Side-chain replacements in a nanobody directed at a DUF2442 domain

The surface covered by the binder consisted of several strands, a short stretch of helix and loops from both ends of the target chain, with acidic side chains scattered among nonpolar ones. It belonged to a DUF2442 domain-containing protein from the Terrabacteria group.

The target sequence was: MSSSIVHHPNSPPKATSARVSDEHLVVVLADGRELTVPLAWFDWLASAAPAQRVDLEIVEGGHGIWWPSLDDGLSVAGLMGVSEGD

The starting binder, a nanobody of 123 residues, was: QVQLQESGGGLVQAGDSLRLSCAASGRTFSIHYMGWFRQAPGKEREFVAASFLETHYADSVKGRFTISRNNAKNTVYLQMNSLKPEDTAVYYCVAALPTYSGFSRDPDDMDYWGQGTQVTVSS

Predicted complex (target, then binder):
Amino acid sequence: MSSSIVHHPNSPPKATSARVSDEHLVVVLADGRELTVPLAWFDWLASAAPAQRVDLEIVEGGHGIWWPSLDDGLSVAGLMGVSEGD
Amino acid sequence: QVQLQESGGGLVQAGDSLRLSCAASGRTFSIHYMGWFRQAPGKEREFVAASFLETHYADSVKGRFTISRNNAKNTVYLQMNSLKPEDTAVYYCVAALPTYSGFSRDPDDMDYWGQGTQVTVSS
Repeated sequence: MSSSIVHHPNSPPKATSARVSDEHLVVVLADGRELTVPLAWFDWLASAAPAQRVDLEIVEGGHGIWWPSLDDGLSVAGLMGVSEGD
Repeated sequence: QVQLQESGGGLVQAGDSLRLSCAASGRTFSIHYMGWFRQAPGKEREFVAASFLETHYADSVKGRFTISRNNAKNTVYLQMNSLKPEDTAVYYCVAALPTYSGFSRDPDDMDYWGQGTQVTVSS
């Protein structure tokens, strides 16, 4: 029996948690990877107060990250770069 | 969680134009892409247009309908020109999370649906 099989899913893996540092957003994925992106990519997030930036939730069953005090969020697909919608 | 509010439906004559609006609000609204489906009497819901990275259209409306958005208001519009009686339908605003495939034309993949607005095109 194979010990593992590498799959190439059509959907991005679900986020299980996220955290914000001084300069980065880090998203932990269910497949064990971490996705790290600069906060500066998102003006609404980068310009927010530190307390607002850390006040986040995993939403939509792991497909999004939401900042309630900013009334805005990010999709995991968007963070990982979507292919053409065909 | 996402609230979708359509407006702009009505009764018009063949050849007329009509503009539909849909505003999204509520928790998580901004991580969804938006689009339009329609359902004519006795028919299945069919894809009309989507605004995701670029605009996308059903073949039956291409060149006559234009989807656009106001990013500041998270609102999409459907400008419908050269309307025909076969465009008569309830038009639904929709929202869905993107995937690696991007957007979908399948009504079963939409996460949120508006209540619908009636468009009636008389000859």

All structures and outcomes here were predicted by computer, and none came from an experiment. Residues were numbered sequentially along each chain, not by an antibody scheme. Each mutant was made from, and compared with, the best design so far, called the baseline.

The first mutant, H32N, replaced a histidine in the binder's CDR1 loop that lay against target Glu60. Swapped into the baseline, it was predicted to impair binding severely. The binder could no longer be placed reliably, perhaps because the small amide of asparagine could not cover the glutamate as a ring did.

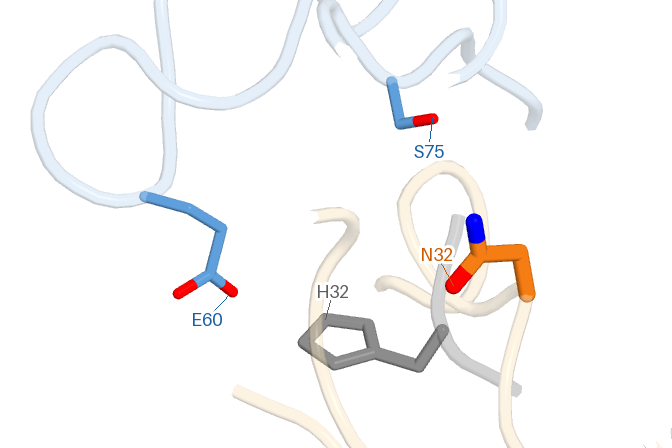
H32N overlaid on the earlier pose, with the old side chain in gray, the new one in orange, and target Glu60 and Ser75 in blue. Each close-up shows one of several predicted models, with close polar atoms joined by dashes; the text goes by what most predictions agree on, which may be fewer bonds.

H32Y+Y100R changed the same histidine together with Tyr100 in CDR3, which touched target Asn10, Ser11, Pro12 and Met80 and shared a backbone hydrogen bond with Asn10. Computed binding was far weaker. No dependable arrangement of the complex emerged, and the loss could not be assigned to either replacement alone.

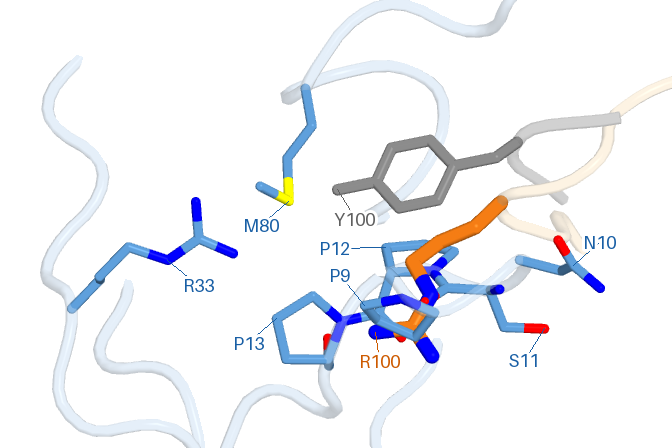
Y100R overlaid on the earlier pose, near target Pro9 to Pro13, Arg33 and Met80.

L53F replaced a CDR2 leucine that only grazed target Val82. The mutant was predicted to be strongly destabilizing for binding. Its position on the target was uncertain. The site may have had little tolerance for a larger side chain, although so faint a contact hardly explained the size of the loss.

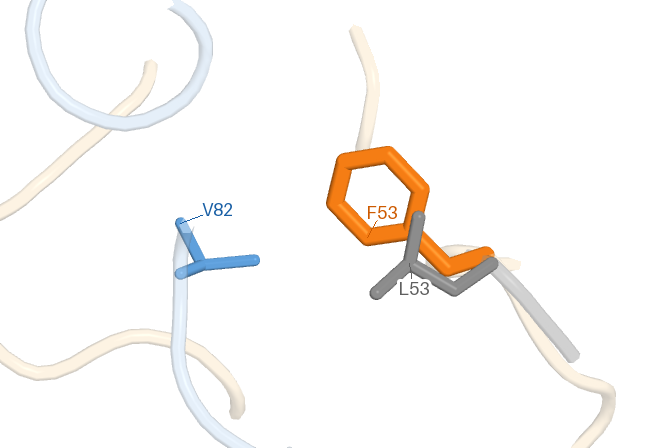
L53F overlaid on the earlier pose, beside target Val82.

Y100Q put glutamine in place of the tyrosine resting on the target's Asn10 to Pro12 loop and Met80. Judged against the baseline, the predicted effect was a large reduction in binding. No new contacts could be trusted. In this baseline, the stacking of a broad ring against proline and methionine may have helped anchor CDR3.

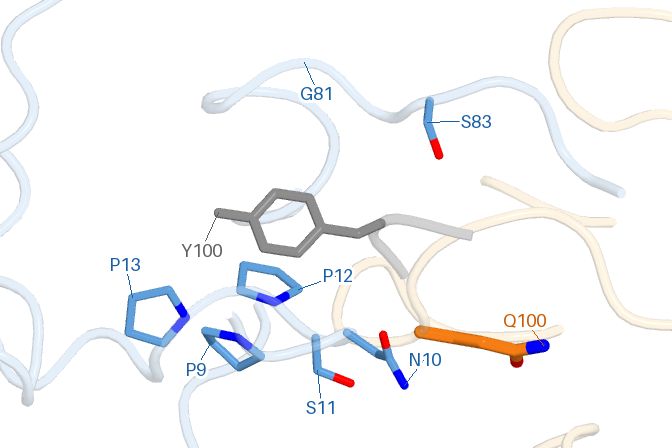
Y100Q overlaid on the earlier pose, near target Pro9 to Pro13, Gly81 and Ser83.

S30G removed the side chain of a CDR1 serine that was hydrogen-bonded to target Asp72. This binder was expected to bind much more weakly than the baseline. It found no settled position, plausibly because glycine offered no hydroxyl to the carboxylate and also loosened the loop.

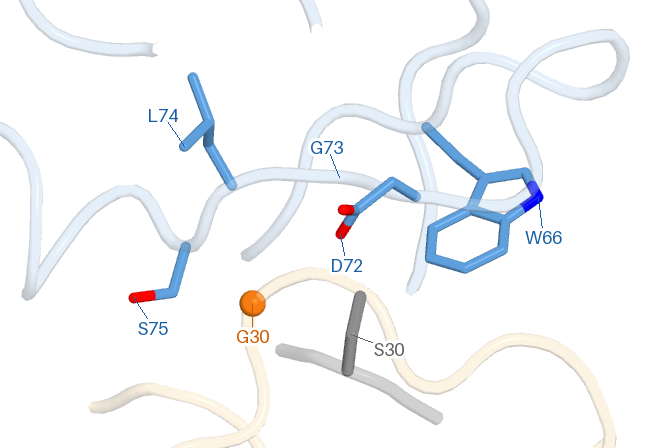
S30G overlaid on the earlier pose, near target Trp66 and Asp72 to Ser75.

Y100H exchanged the tyrosine lying on target Asn10, Ser11, Pro12 and Met80 for another aromatic residue. Introduced into the baseline, it sharply impaired modelled binding. The complex was poorly defined, suggesting that a smaller, more polar ring could not stand in for tyrosine in the starting interface.

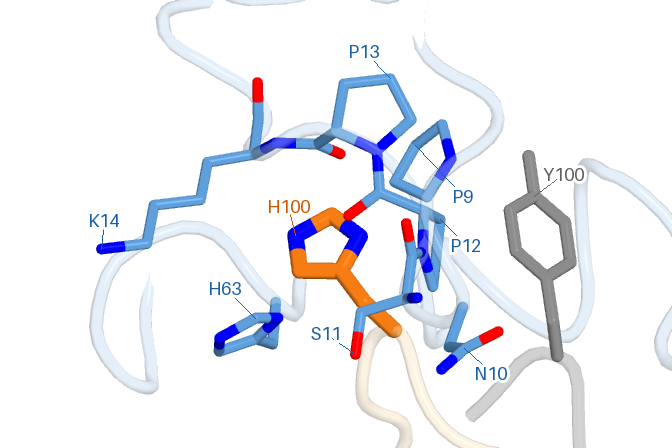
Y100H overlaid on the earlier pose, near target Pro9 to Lys14 and His63.

S30T added a methyl group to the serine bonded to target Asp72. The computation gave much weaker binding. The binder had no reliable placement, so a hydroxyl alone seemed insufficient, and the branched threonine may have crowded the site or altered the loop.

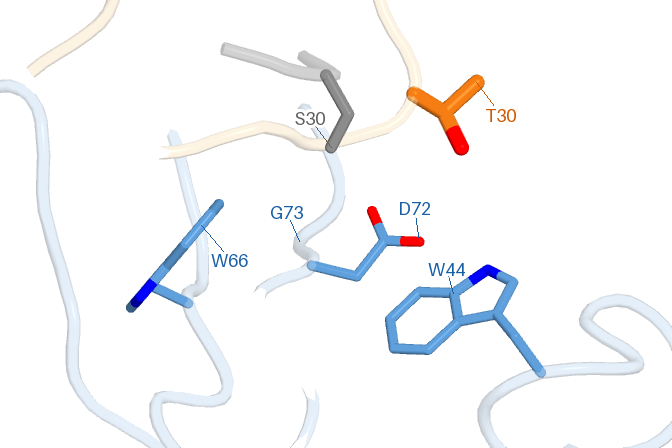
S30T with target Trp44, Trp66, Asp72 and Gly73.

T28V+T99L replaced two binder threonines. Thr28 in CDR1 had no steady partner, while Thr99 in CDR3 brushed target Asn10, Ser11, Pro12, Ala77 and Val82. The predicted verdict was a marked destabilization of binding. With no trustworthy model of the complex, neither replacement could be singled out.

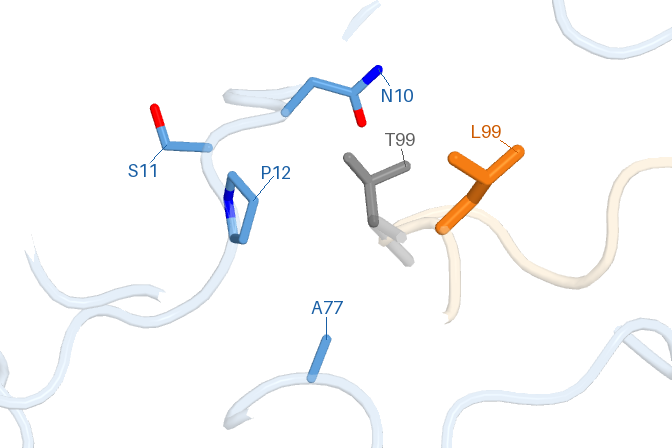
T99L with target Asn10, Ser11, Pro12 and Ala77.

G26S+H32Y altered two CDR1 residues, a glycine in faint contact with target Trp66 and the histidine against target Glu60. Relative to the baseline, the effect on predicted binding was an improvement, and both replacements were carried forward. Binder Ser26 formed a hydrogen bond to target Asp71, while binder Tyr32 kept the contact with Glu60 and added a hydrogen bond to it. Pairing hydroxyl donors with acidic acceptors probably helped, though the share of each replacement was unknown.

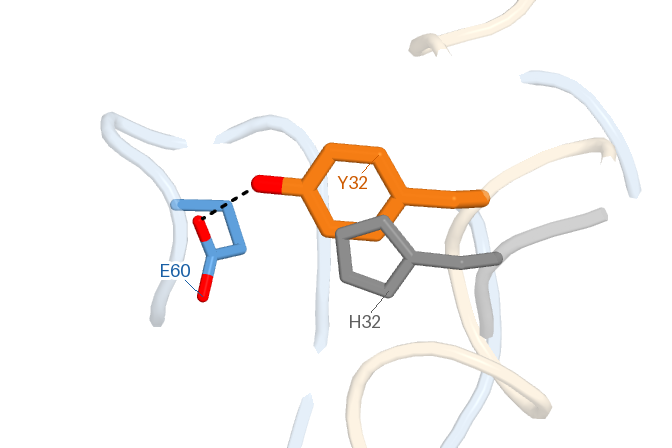
H32Y beside target Glu60.

T99L+Y100R changed neighbours in CDR3. In the new baseline, Thr99 lightly touched target Asn10 and Pro12, and Tyr100 lay against target Ser11, Pro12, Pro13 and Met80. This mutant was predicted to bind far more weakly. Its contacts could not be established. Both replacements had appeared in unfavorable pairs before, and their effects remained entangled.

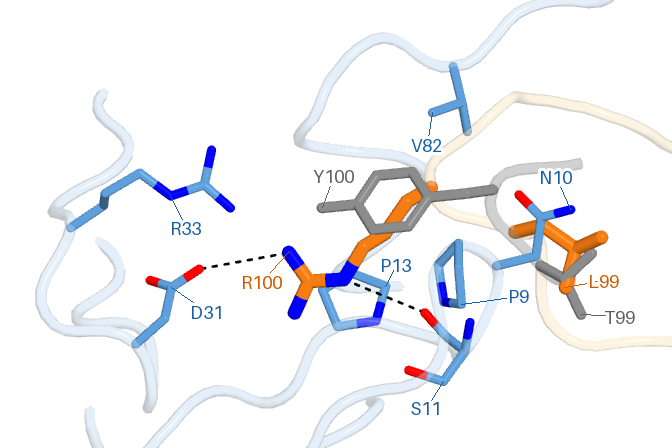
T99L+Y100R with target Pro9 to Ser11, Pro13, Asp31, Arg33 and Val82.

Y32N replaced the tyrosine that both covered target Glu60 and hydrogen-bonded to it. Placed in the baseline, it greatly impaired computed binding. The binder's orientation became uncertain. Asparagine had now fared poorly in place of both histidine and tyrosine, which suggested that the position needed the reach and surface of a ring.

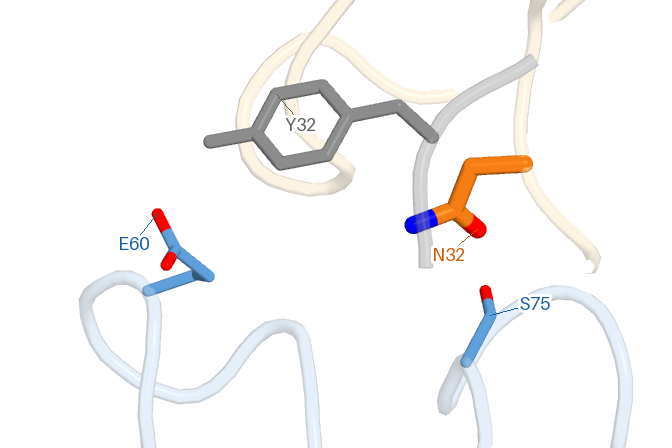
Y32N overlaid on the earlier pose, near target Glu60 and Ser75.

T28V, on its own, exchanged a hydroxyl for a methyl group on a CDR1 residue with no steady target contact. Computed binding was much tighter, and the mutant became the baseline, retaining Ser26 and Tyr32. Val28 made no steady contact either. Elsewhere, binder Ser30 lost its hydrogen bond to target Asp72, and binder Tyr100 lost contact with target Met80. The contacts therefore did not explain the gain, although valine may have favored a different shape of CDR1. The result also cast suspicion on T99L in the earlier T28V+T99L pair, albeit in a different baseline.

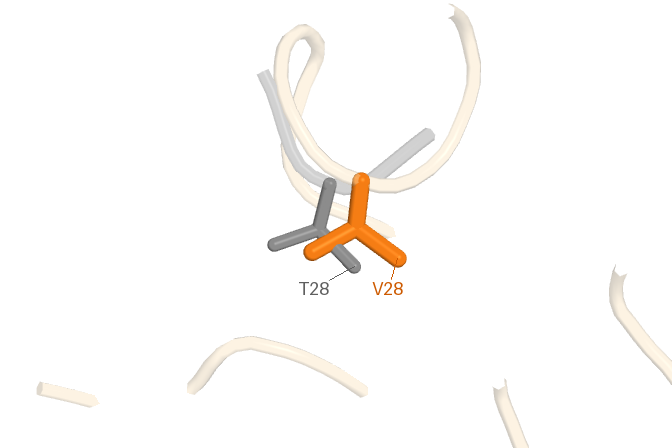
T28V, with no target residue close enough to be drawn.

Y33K+L97M replaced a CDR1 tyrosine that skimmed target Glu84 and a CDR3 leucine seated against target Glu60 and His63. The prediction classed the pair as destabilizing for binding. Lys33 still only skimmed Glu84, forming no salt bridge, and Met97 kept the leucine's partners. Binder Ser30 regained its bond to target Asp72, while binder Phe52 lost contact with target Ala77. A small shift of the interface may have been responsible, but it could not be traced to one replacement.

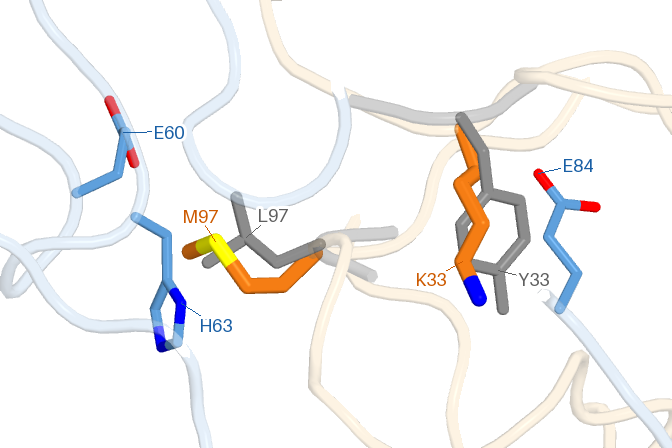
Y33K+L97M with target Glu60, His63 and Glu84.

I31W+L53P changed a CDR1 isoleucine nestled against target Glu60 and Gly64, along with the CDR2 leucine, which by now rested on target Gly81 and Val82 and made a backbone hydrogen bond to Glu84. Against the baseline, the modelled effect was a steep reduction in binding. No credible complex was obtained. Tryptophan may have been too bulky to lie against the strands, or proline, which restricts the backbone and lacks an amide hydrogen, may have disturbed CDR2.

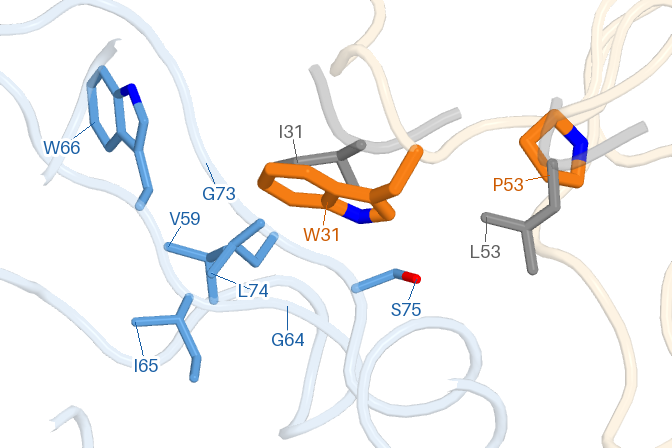
I31W+L53P with target Val59, Gly64 to Trp66 and Gly73 to Ser75.

R27I+F103R removed an arginine from CDR1 and introduced one in CDR3. Binder Arg27 lay along target Val59 and Trp66 and formed a salt bridge with Glu60, while binder Phe103 leaned on target Glu84 and shared a backbone hydrogen bond with it. This binder was expected to bind far less strongly than the baseline. Its placement was unresolved. Loss of the salt bridge or of the aromatic contact could each have contributed.

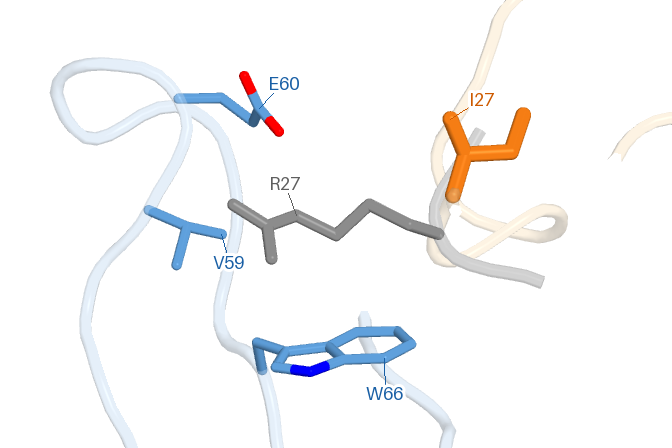
R27I overlaid on the earlier pose, near target Val59, Glu60 and Trp66.

L53R put a positive charge in place of the leucine that contacted target Gly81, Val82 and Glu84. Substituted into the baseline, it was predicted to impair binding heavily. No firm contacts could be assigned. Despite the nearby glutamate, the site seemed to prefer a compact aliphatic side chain, in keeping with the earlier result for phenylalanine.

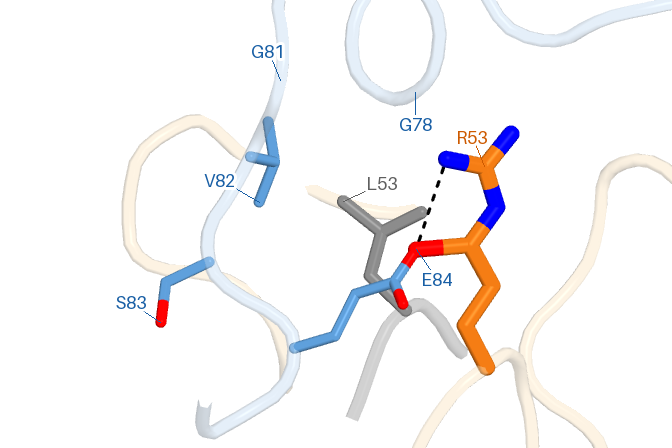
L53R with target Gly78 and Gly81 to Glu84.

I31S+L53K introduced polar residues for the isoleucine on target Glu60 and Gly64 and the leucine on target Gly81 and Val82. The calculation returned far weaker binding. The complex was again ill defined. Lysine may have behaved like arginine at binder position 53, and serine may have left a gap at position 31, but neither was examined alone.

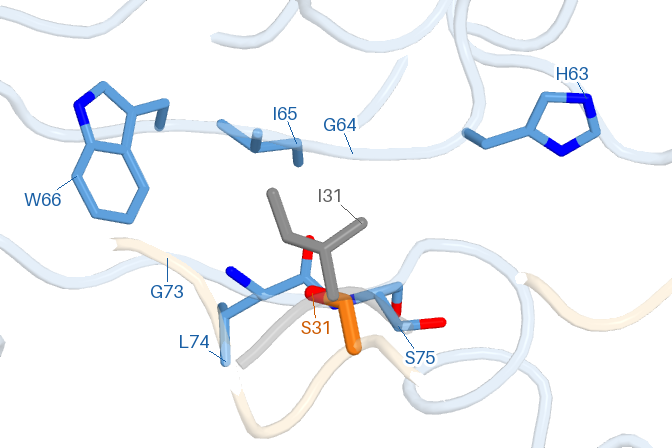
I31S overlaid on the earlier pose, near target His63 to Trp66 and Gly73 to Ser75.

S26G+F103Y reverted the serine bonded to target Asp71 and added a hydroxyl to the phenylalanine on target Glu84. The computed verdict was that the pair destabilized binding. Gly26 merely brushed target Trp66, and Tyr103 hydrogen-bonded to target Asp86 in place of the former packing and backbone bond with Glu84. The new bond apparently did not compensate for what was lost at one or both sites.

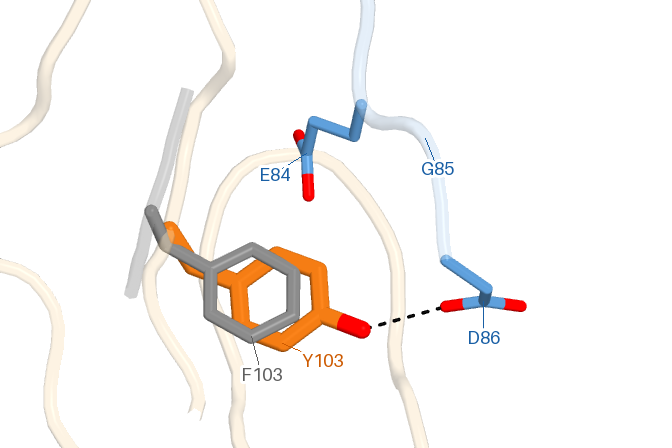
F103Y with target Glu84, Gly85 and Asp86.

Y100R alone replaced the CDR3 tyrosine, which in this baseline rested only on target Pro13. Judged against the baseline, its predicted effect on binding was roughly neutral, and it was not carried forward. Arg100 made glancing contacts with target Asn10, Ser11, Pro12 and Ala77. The tyrosine had probably become less important as CDR1 and CDR2 engaged more of the target, although arginine had never been tried alone in the earlier baselines.

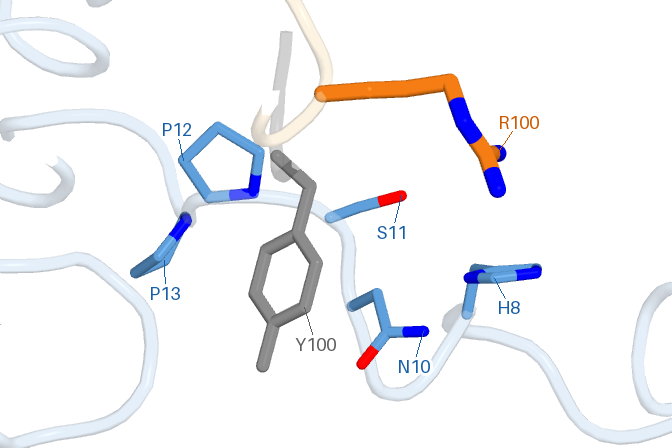
Y100R with target His8 and Asn10 to Pro13.

The best design overall was thus G26S+T28V+H32Y, which had a confidently modelled interface and was predicted to bind far better than the starting nanobody.

Its sequence was: QVQLQESGGGLVQAGDSLRLSCAASSRVFSIYYMGWFRQAPGKEREFVAASFLETHYADSVKGRFTISRNNAKNTVYLQMNSLKPEDTAVYYCVAALPTYSGFSRDPDDMDYWGQGTQVTVSS

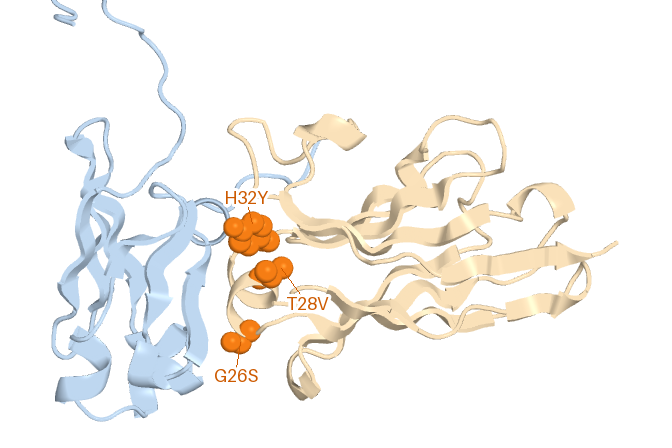
The whole final complex, with the target in pale blue, the binder in pale orange and the side chains that differ from the start as orange spheres.

Taken together, the predictions favored a binder that met the target's acidic residues with well-placed hydrogen-bond donors and flanked them with close nonpolar packing. Target Glu60 was one focus, surrounded by the binder's salt-bridging Arg27, the ring and hydroxyl of Tyr32, and the aliphatic Ile31 and Leu97, while binder Ser26 reached target Asp71. Target Glu84 was the other, held by packing and backbone hydrogen bonds among binder Phe52, Leu53, His56 and Phe103. Single replacements gave the clearest support for a ring at binder position 32, leucine at 53 and valine at 28, even though that valine had no steady target contact. The other preferences rested on paired replacements or on modelled contacts alone.

The predictions disfavored asparagine at binder position 32, larger or positively charged residues at 53, and both pairs containing leucine at 99. Binder Ser30 and Tyr100 were sensitive in the starting design, although position 100 tolerated arginine in the final one. Adding positive charge near this acidic surface brought no predicted gain in any mutant that carried it, so the predictions favored side chains whose size and shape suited each site over charge complementarity alone.